# A nanobody against a Bacillaceae heavy-metal-associated domain-containing protein

Target, the heavy-metal-associated domain-containing protein: MTEELTLYIKEAVDRSSIQNLESLLLKLNGVERALVDTQDGEVKITYDTNRISSTDVEETIRQNGFYLS

Starting nanobody, numbered sequentially like the target: QVQLVESGGGSVQAGGSLRLSCVASGDTDSIRIYGWFRQAPGKEREGVAALYSLLGLTYYADSVKGRFTVSLDNAKNTVYLQMNSLKPEDTALYYCAAARAITRERFTPSVYDYWGQGTQVTVSA

Predicted structure:
Amino acid sequence: MTEELTLYIKEAVDRSSIQNLESLLLKLNGVERALVDTQDGEVKITYDTNRISSTDVEETIRQNGFYLS
Amino acid sequence: QVQLVESGGGSVQAGGSLRLSCVASGDTDSIRIYGWFRQAPGKEREGVAALYSLLGLTYYADSVKGRFTVSLDNAKNTVYLQMNSLKPEDTALYYCAAARAITRERFTPSVYDYWGQGTQVTVSA
Repeated sequence: MTEELTLYIKEAVDRSSIQNLESLLLKLNGVERALVDTQDGEVKITYDTNRISSTDVEETIRQNGFYLS
Repeated sequence: QVQLVESGGGSVQAGGSLRLSCVASGDTDSIRIYGWFRQAPGKEREGVAALYSLLGLTYYADSVKGRFTVSLDNAKNTVYLQMNSLKPEDTALYYCAAARAITRERFTPSVYDYWGQGTQVTVSA
């Protein structure tokens, strides 16, 4: 089952931080799609709930040095 | 909004080369993936090459690996498809496409937000 998670990531307005975030999300098993809005750091993540939870997505992002508001 | 305009199509003999261009205009900073697709008469549109604009990654369909190269000139907002060692089965209408979101489904047409009108490539035996 596919769901969407919306996060606000403070660093996702800076080119190198966006590269790191997108690389992380592209490798994360269960994440299917990610859309980064560079104007406000909004990140919409489409994920498969059978493979990963929203909590696991959030925790992985935090563990890689990103601040979630 | 993004507009995509392809050019560079034409007729060439088998073994020849062509370079396709796709000029992007509008909100091009939002683009994360450029894709090249092709459609031959009576067939479904198929992915040929993809380039992740920010990550710099490139991917190719098995049928074109080693023969086709996708590249991006950021200064000109232009994506190229260099096609070498062309075969008659490469004959198709070639489309440029762009997506704002990253995904591993890079050869699935539905993940692309913007499309060009296509440029014809014809390869004669």

Every structure and every verdict on binding here was a prediction from a modeled interface, not a measurement.

## The helix face and the strand edge

The mutant L55M/I102P was evaluated against the starting nanobody, the initial working design, and was predicted to hurt binding badly. Binder L55, in CDR2, had rested on target helix residues Q19, E22 and S23. Binder I102, in CDR3, had touched target E22, L26 and A34, sharing a backbone hydrogen bond with A34. The mutant could not be placed reliably. Proline lacks an amide hydrogen and may have disrupted that pairing, though the two mutations were not separated.

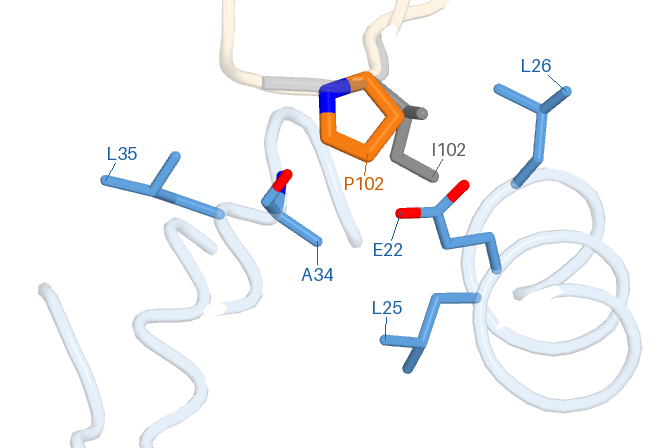
I102P laid onto the earlier pose near target E22, L26 and A34, with the old side chain gray, the new one orange and target residues blue. Dashes in these pictures mark polar contacts in a single prediction; only those that persist from model to model count as bonds in the text.

L54K/I102F was judged a large predicted loss for binding. Binder L54 had lain against target R15, I18 and Q19, with a backbone hydrogen bond to Q19. No dependable pose emerged. Lysine would have brought positive charge near target R15 while phenylalanine added bulk in CDR3, and either could have contributed.

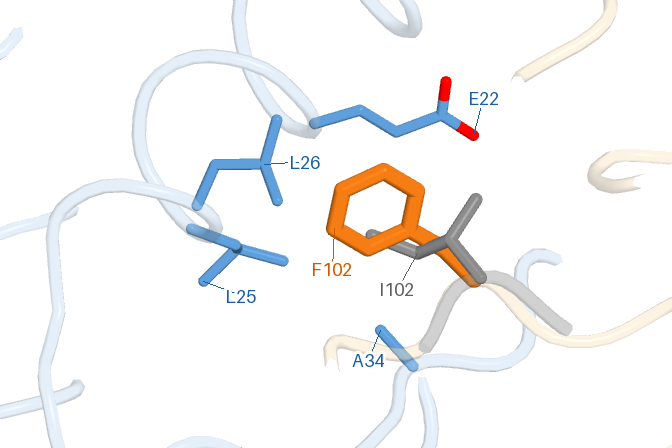
I102F with target E22, L25, L26 and A34.

For R104L/E105R, the prediction was unfavorable. Binder R104 had touched target L26 and hydrogen-bonded to its backbone, although it sat near the like charge of target R51. Leucine kept the touch but could not donate a side-chain hydrogen bond. Binder position 105, previously without a steady partner, gained a salt bridge to target E32, which apparently did not compensate.

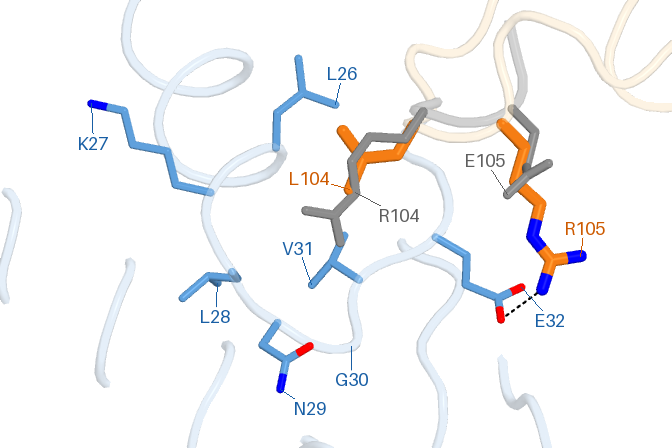
R104L/E105R beside target L26 through E32.

The affinity of Y52E/A101G was estimated to be far below that of the working design. Binder Y52 had leaned on target L26, and binder A101 on target strand residues R33 and L35. The mutant's position was uncertain. A charge beside leucine and the loss of alanine's methyl group could both have weakened nonpolar contact.

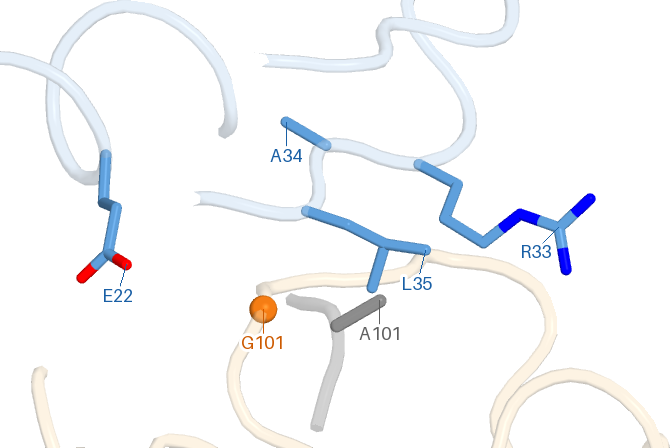
A101G near target R33, A34 and L35.

## CDR2 along the helix

With L55D/L57G, the model suggested, the binder might well bind much less avidly. Binder L55 had covered target Q19, E22 and S23, while binder L57 had only grazed target L26. Neither replacement held a steady contact. Binder Y52 also lost target L26, and binder L54 lost target R15 and I18. Aspartate may have been repelled by target E22, and glycine may have loosened the loop.

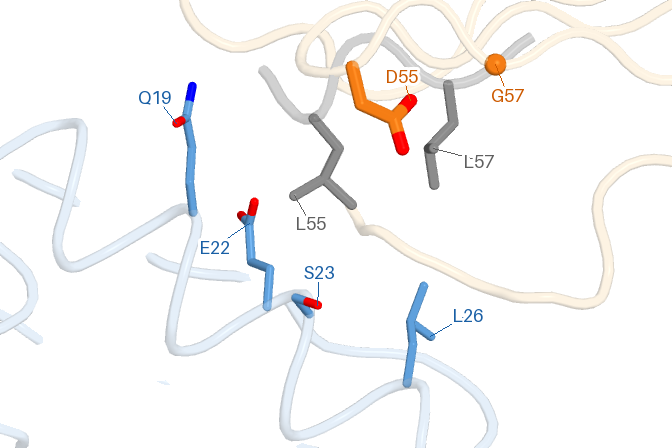
L55D/L57G with target Q19, E22, S23 and L26.

The L54V/L55G mutant was predicted to lose much of its affinity. The two binder leucines had together spanned the target helix from R15 to S23, and without them no convincing complex was found. Valine is shorter and glycine has no side chain, so the pair probably left too little surface against the helix.

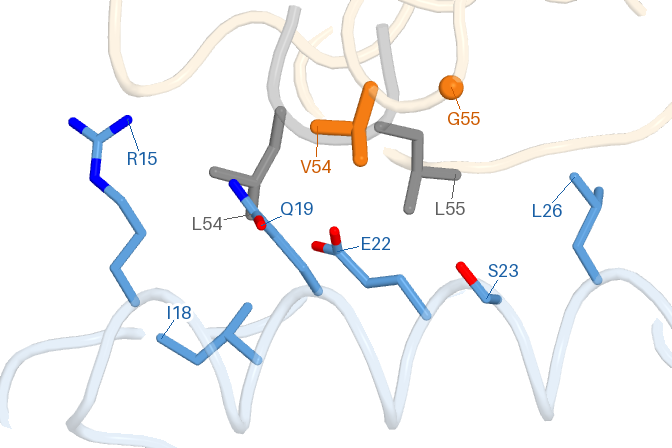
L54V/L55G along target R15, I18, Q19, E22 and S23.

When L55W/R104D was evaluated, it hurt predicted binding severely. The modeling settled on no arrangement. Tryptophan may have been too bulky for the place binder L55 had held beside target E22 and S23. Aspartate, meanwhile, could not replace the hydrogen bond that binder R104 had donated to the backbone of target L26.

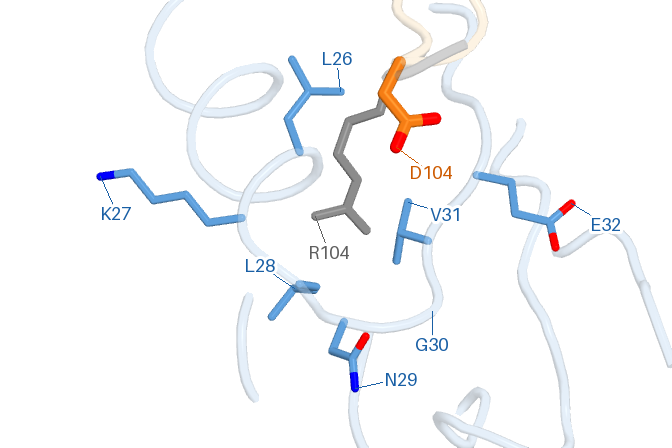
R104D near target L26 through E32.

## The strand and the end of the helix

R32H/T103D amounted to a heavy loss in computed binding. In CDR1, binder R32 traded its salt bridge with target E22 for a hydrogen bond. Binder T103 had hydrogen-bonded to the backbone of target E32; aspartate gave this up, stayed against target R33 and formed a salt bridge with it. Binder R104 gained a backbone bond to target E32, but binder L54 slipped off target I18 and Q19, and binder I102 lost its packing against target A34. The new polar contacts seemingly failed to repay these losses.

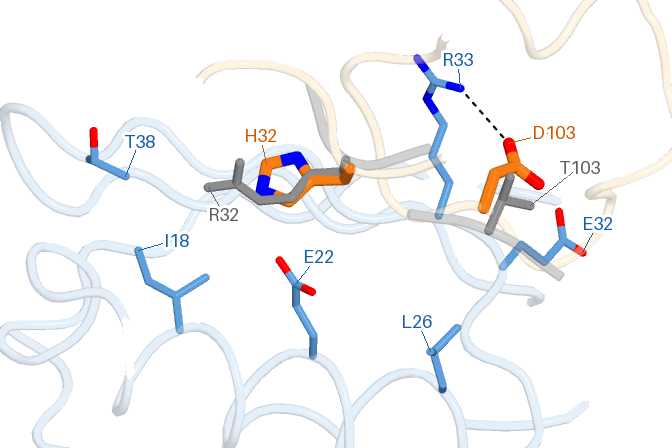
R32H/T103D with target E22, E32 and R33.

For L55M/R104I, the prediction was favorable, and it became the working design. Binder M55 kept target E22 and S23 and reached L26 in place of Q19, a shift that suited methionine's flexible, nonpolar chain. Binder I104 left target L26, settled against target E32 and paired with it backbone to backbone. The charge near target R51 was gone too. Neither mutation could be credited alone, but L55M was evidently tolerable, which pointed to proline as the problem in L55M/I102P.

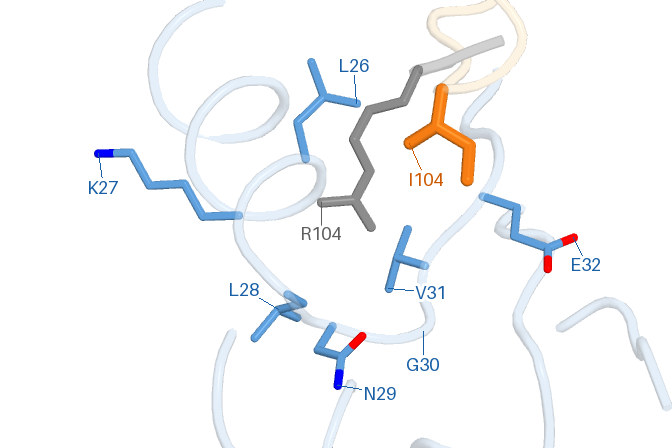
R104I beside target L26 through E32.

The affinity of I102F/R106Y was estimated to be higher than that of the working design, and both mutations were carried forward. Binder F102 retained target E22, L26 and the backbone bond to A34, while its side chain reached target L25 instead of A34. Binder position 106 had no steady target contact before or after. Binder R32 kept its salt bridge to target E22 but no longer nestled against it, and came near the like charge of target R15. A ring filling the space beside the helix leucines was a plausible explanation, although an indirect effect of R106Y remained possible. The result also cast suspicion on the lysine in L54K/I102F.

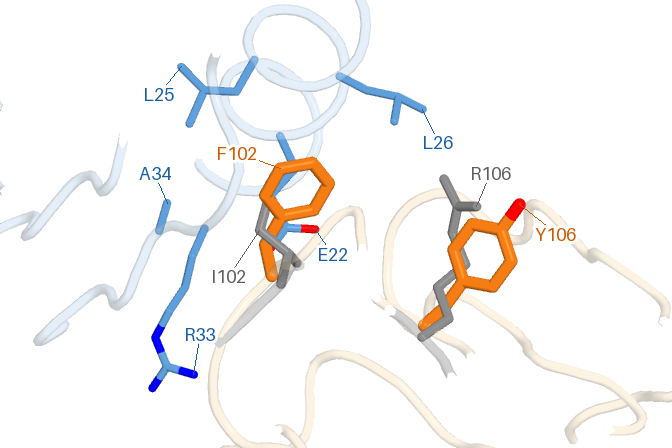
I102F/R106Y with target E22, L25, L26 and A34.

With L54H/F102L, the binder was expected to bind far less avidly. No trustworthy pose was obtained. Histidine put a polar ring where binder L54 had met target R15, I18 and Q19, and leucine removed the ring that had reached target L25. Both changes could have spoiled the fit to the helix.

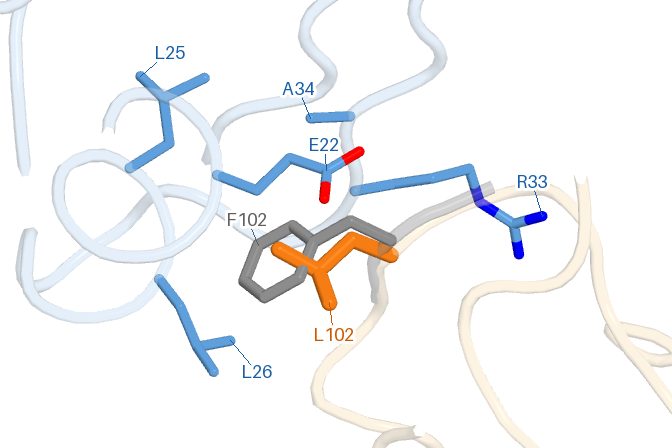
F102L near target E22, L25, L26 and A34.

The Y52F/I104L mutant lost a great deal of predicted affinity. Binder Y52 by then only brushed target L26, and phenylalanine made no lasting contact. Binder L104 preserved the backbone bond to target E32 but moved its packing from E32 to L26. These small changes did not explain so large a drop.

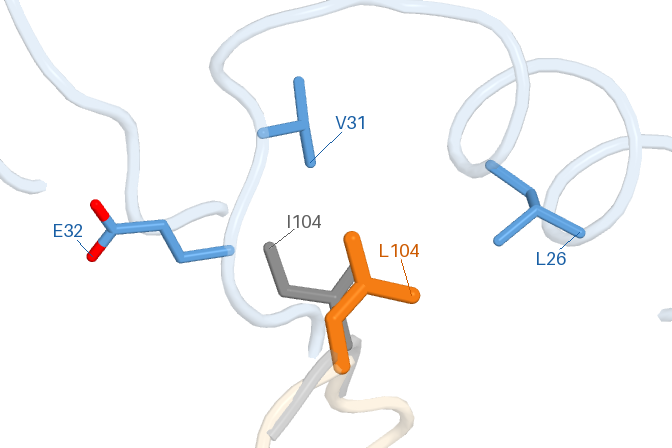
I104L with target L26, V31 and E32.

Evaluation of M55A/I104A indicated serious harm to predicted binding. Binder M55 had covered target E22, S23 and L26, and binder I104 had lain against target E32. The mutant had no well-defined placement. Alanine could in principle still pair through its backbone, so lost side-chain surface was the likelier cause.

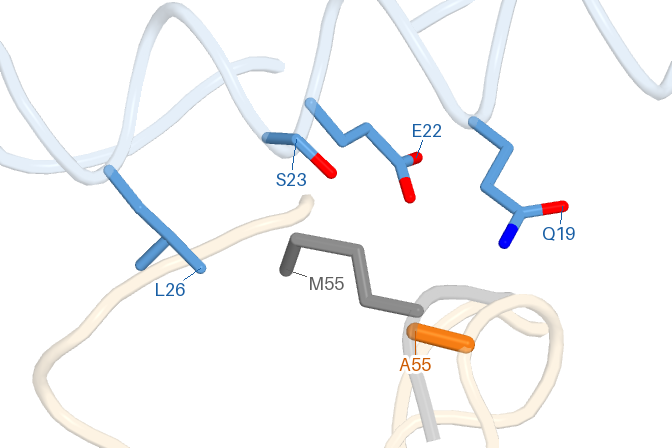
M55A near target Q19, E22, S23 and L26.

## CDR1 and the rim of the site

R32L/A101E came out as a major predicted loss for binding. Leucine relieved the proximity of binder R32 to target R15, but could not form its salt bridge with target E22. Glutamate placed a longer, charged side chain where binder A101 had fitted against target R33 and L35. Whatever attraction target R33 offered, the model found no credible pose.

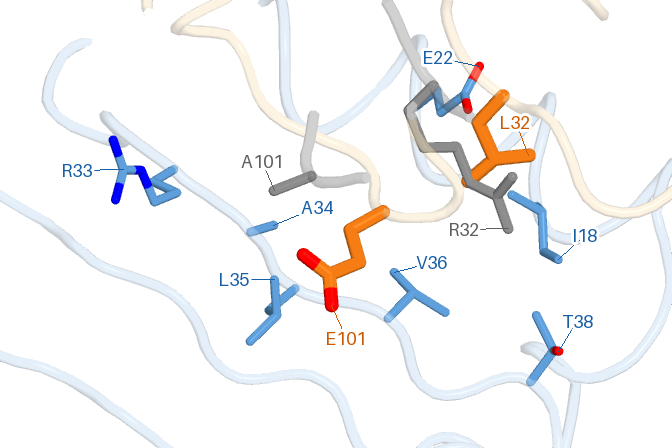
R32L/A101E with target E22, R33 and L35.

For R32A/M55F, the prediction was strongly unfavorable. The complex again could not be modeled with confidence. Alanine removed the salt bridge to target E22, and a rigid ring replaced the pliable binder methionine over target E22, S23 and L26. Every replacement of binder R32 had now fared badly, though always alongside another mutation.

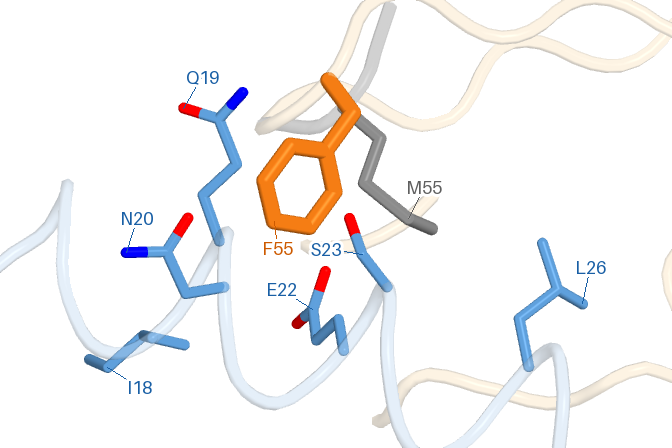
M55F laid onto the earlier pose near target E22, S23 and L26.

The affinity of D29S/Y52W was estimated to fall far short of the working design's. Binder D29 had only skimmed target R15, and binder Y52 target L26, yet the mutant lacked a reliable pose. Such light contacts explained little. Lost attraction to the arginine or crowding by tryptophan were possibilities.

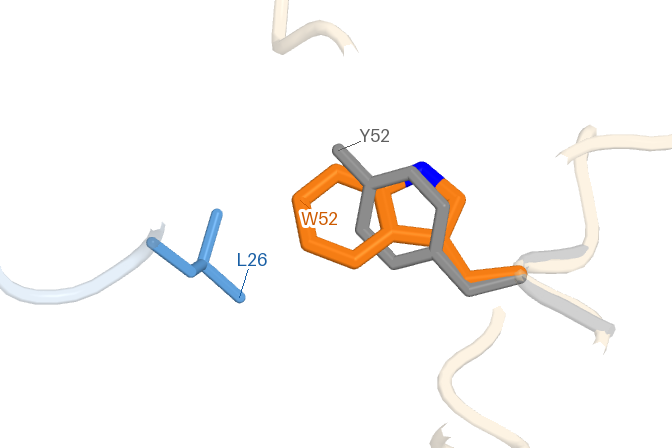
Y52W laid onto the earlier pose beside target L26.

## CDR3 between helix, loop and strand

With F102L/I104L, the modeled binder seemed likely to bind much less avidly. Binder L102 kept target E22, L26 and the backbone bond to A34, but touched A34 in place of L25. Binder L104 turned to target L26 and lost both its packing and its backbone bond with target E32. Binder T103 also came off target R33, while binder R32 moved away from target R15. CDR3 appeared to have loosened along the strand, suggesting that shape mattered as well as hydrophobicity.

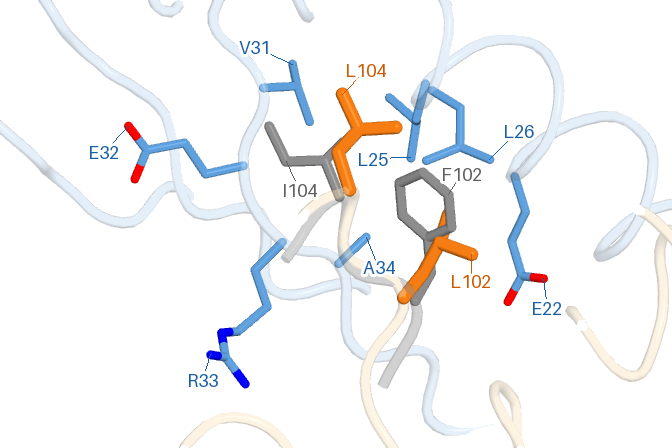
F102L/I104L with target L25, L26, E32, R33 and A34.

The S53A/I104K mutant gained predicted affinity and became the working design. Binder position 53 had no steady target contact as serine or alanine. Binder K104 retained the backbone bond to target E32, lay against target L26 and V31, and hydrogen-bonded to the backbones of target L25, L26, L28 and V31. Carbonyl oxygens left exposed where a helix ends make good partners for an ammonium group, and lysine seemed to cap this helix more fully than the original arginine had. S53A might still have helped by shaping CDR2.

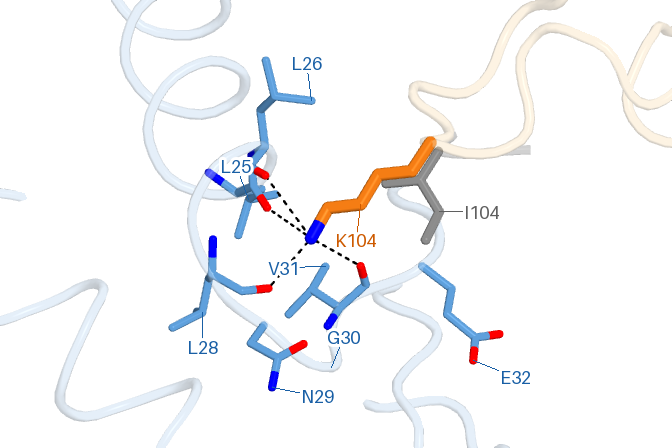
I104K with target L25, L26, L28, V31 and E32.

## What the target favored

The best design carried S53A, L55M, I102F, R104K and R106Y, and was predicted to bind far better than the starting nanobody, with a confidently modeled interface.

Final sequence: QVQLVESGGGSVQAGGSLRLSCVASGDTDSIRIYGWFRQAPGKEREGVAALYALMGLTYYADSVKGRFTVSLDNAKNTVYLQMNSLKPEDTALYYCAAARAFTKEYFTPSVYDYWGQGTQVTVSA

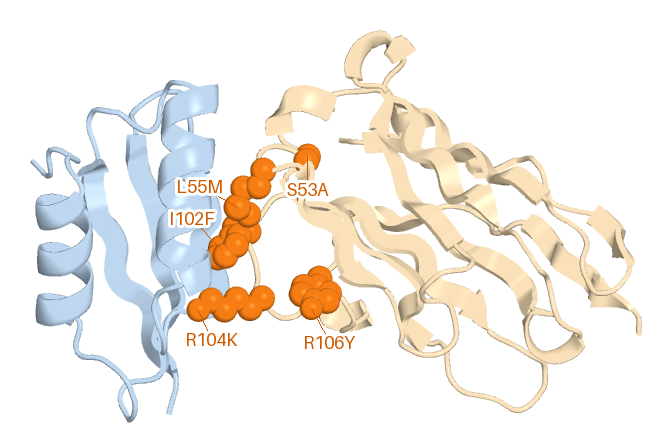
The final complex, with the target pale blue, the binder pale orange and side chains that differ from the start as orange spheres.

Because mutations came in pairs, each positional preference was an inference. Along the target helix, the predictions favored leucine at binder 54 against target R15, I18 and Q19, and flexible methionine at binder 55 against target E22, S23 and L26. They also favored keeping binder R32 for its salt bridge to target E22, binder Y52 beside target L26, and binder D29, which ended with a backbone hydrogen bond to target R15.

In CDR3, they favored small alanine at binder 101 against target R33 and L35, and threonine at binder 103 to hydrogen-bond with the backbone of target E32. Binder 102 did best as phenylalanine, reaching target L25 and L26 while its backbone paired with target A34. Binder 104 did best as lysine, paired with the target strand and donating hydrogen bonds to the end of the helix and the following loop.

The predictions disfavored charged, very small or aromatic replacements at binder 54 and 55, proline or leucine at 102, and leucine, alanine or aspartate at 104. They also argued against giving up close packing or backbone hydrogen bonds for a new salt bridge to target E32 or R33.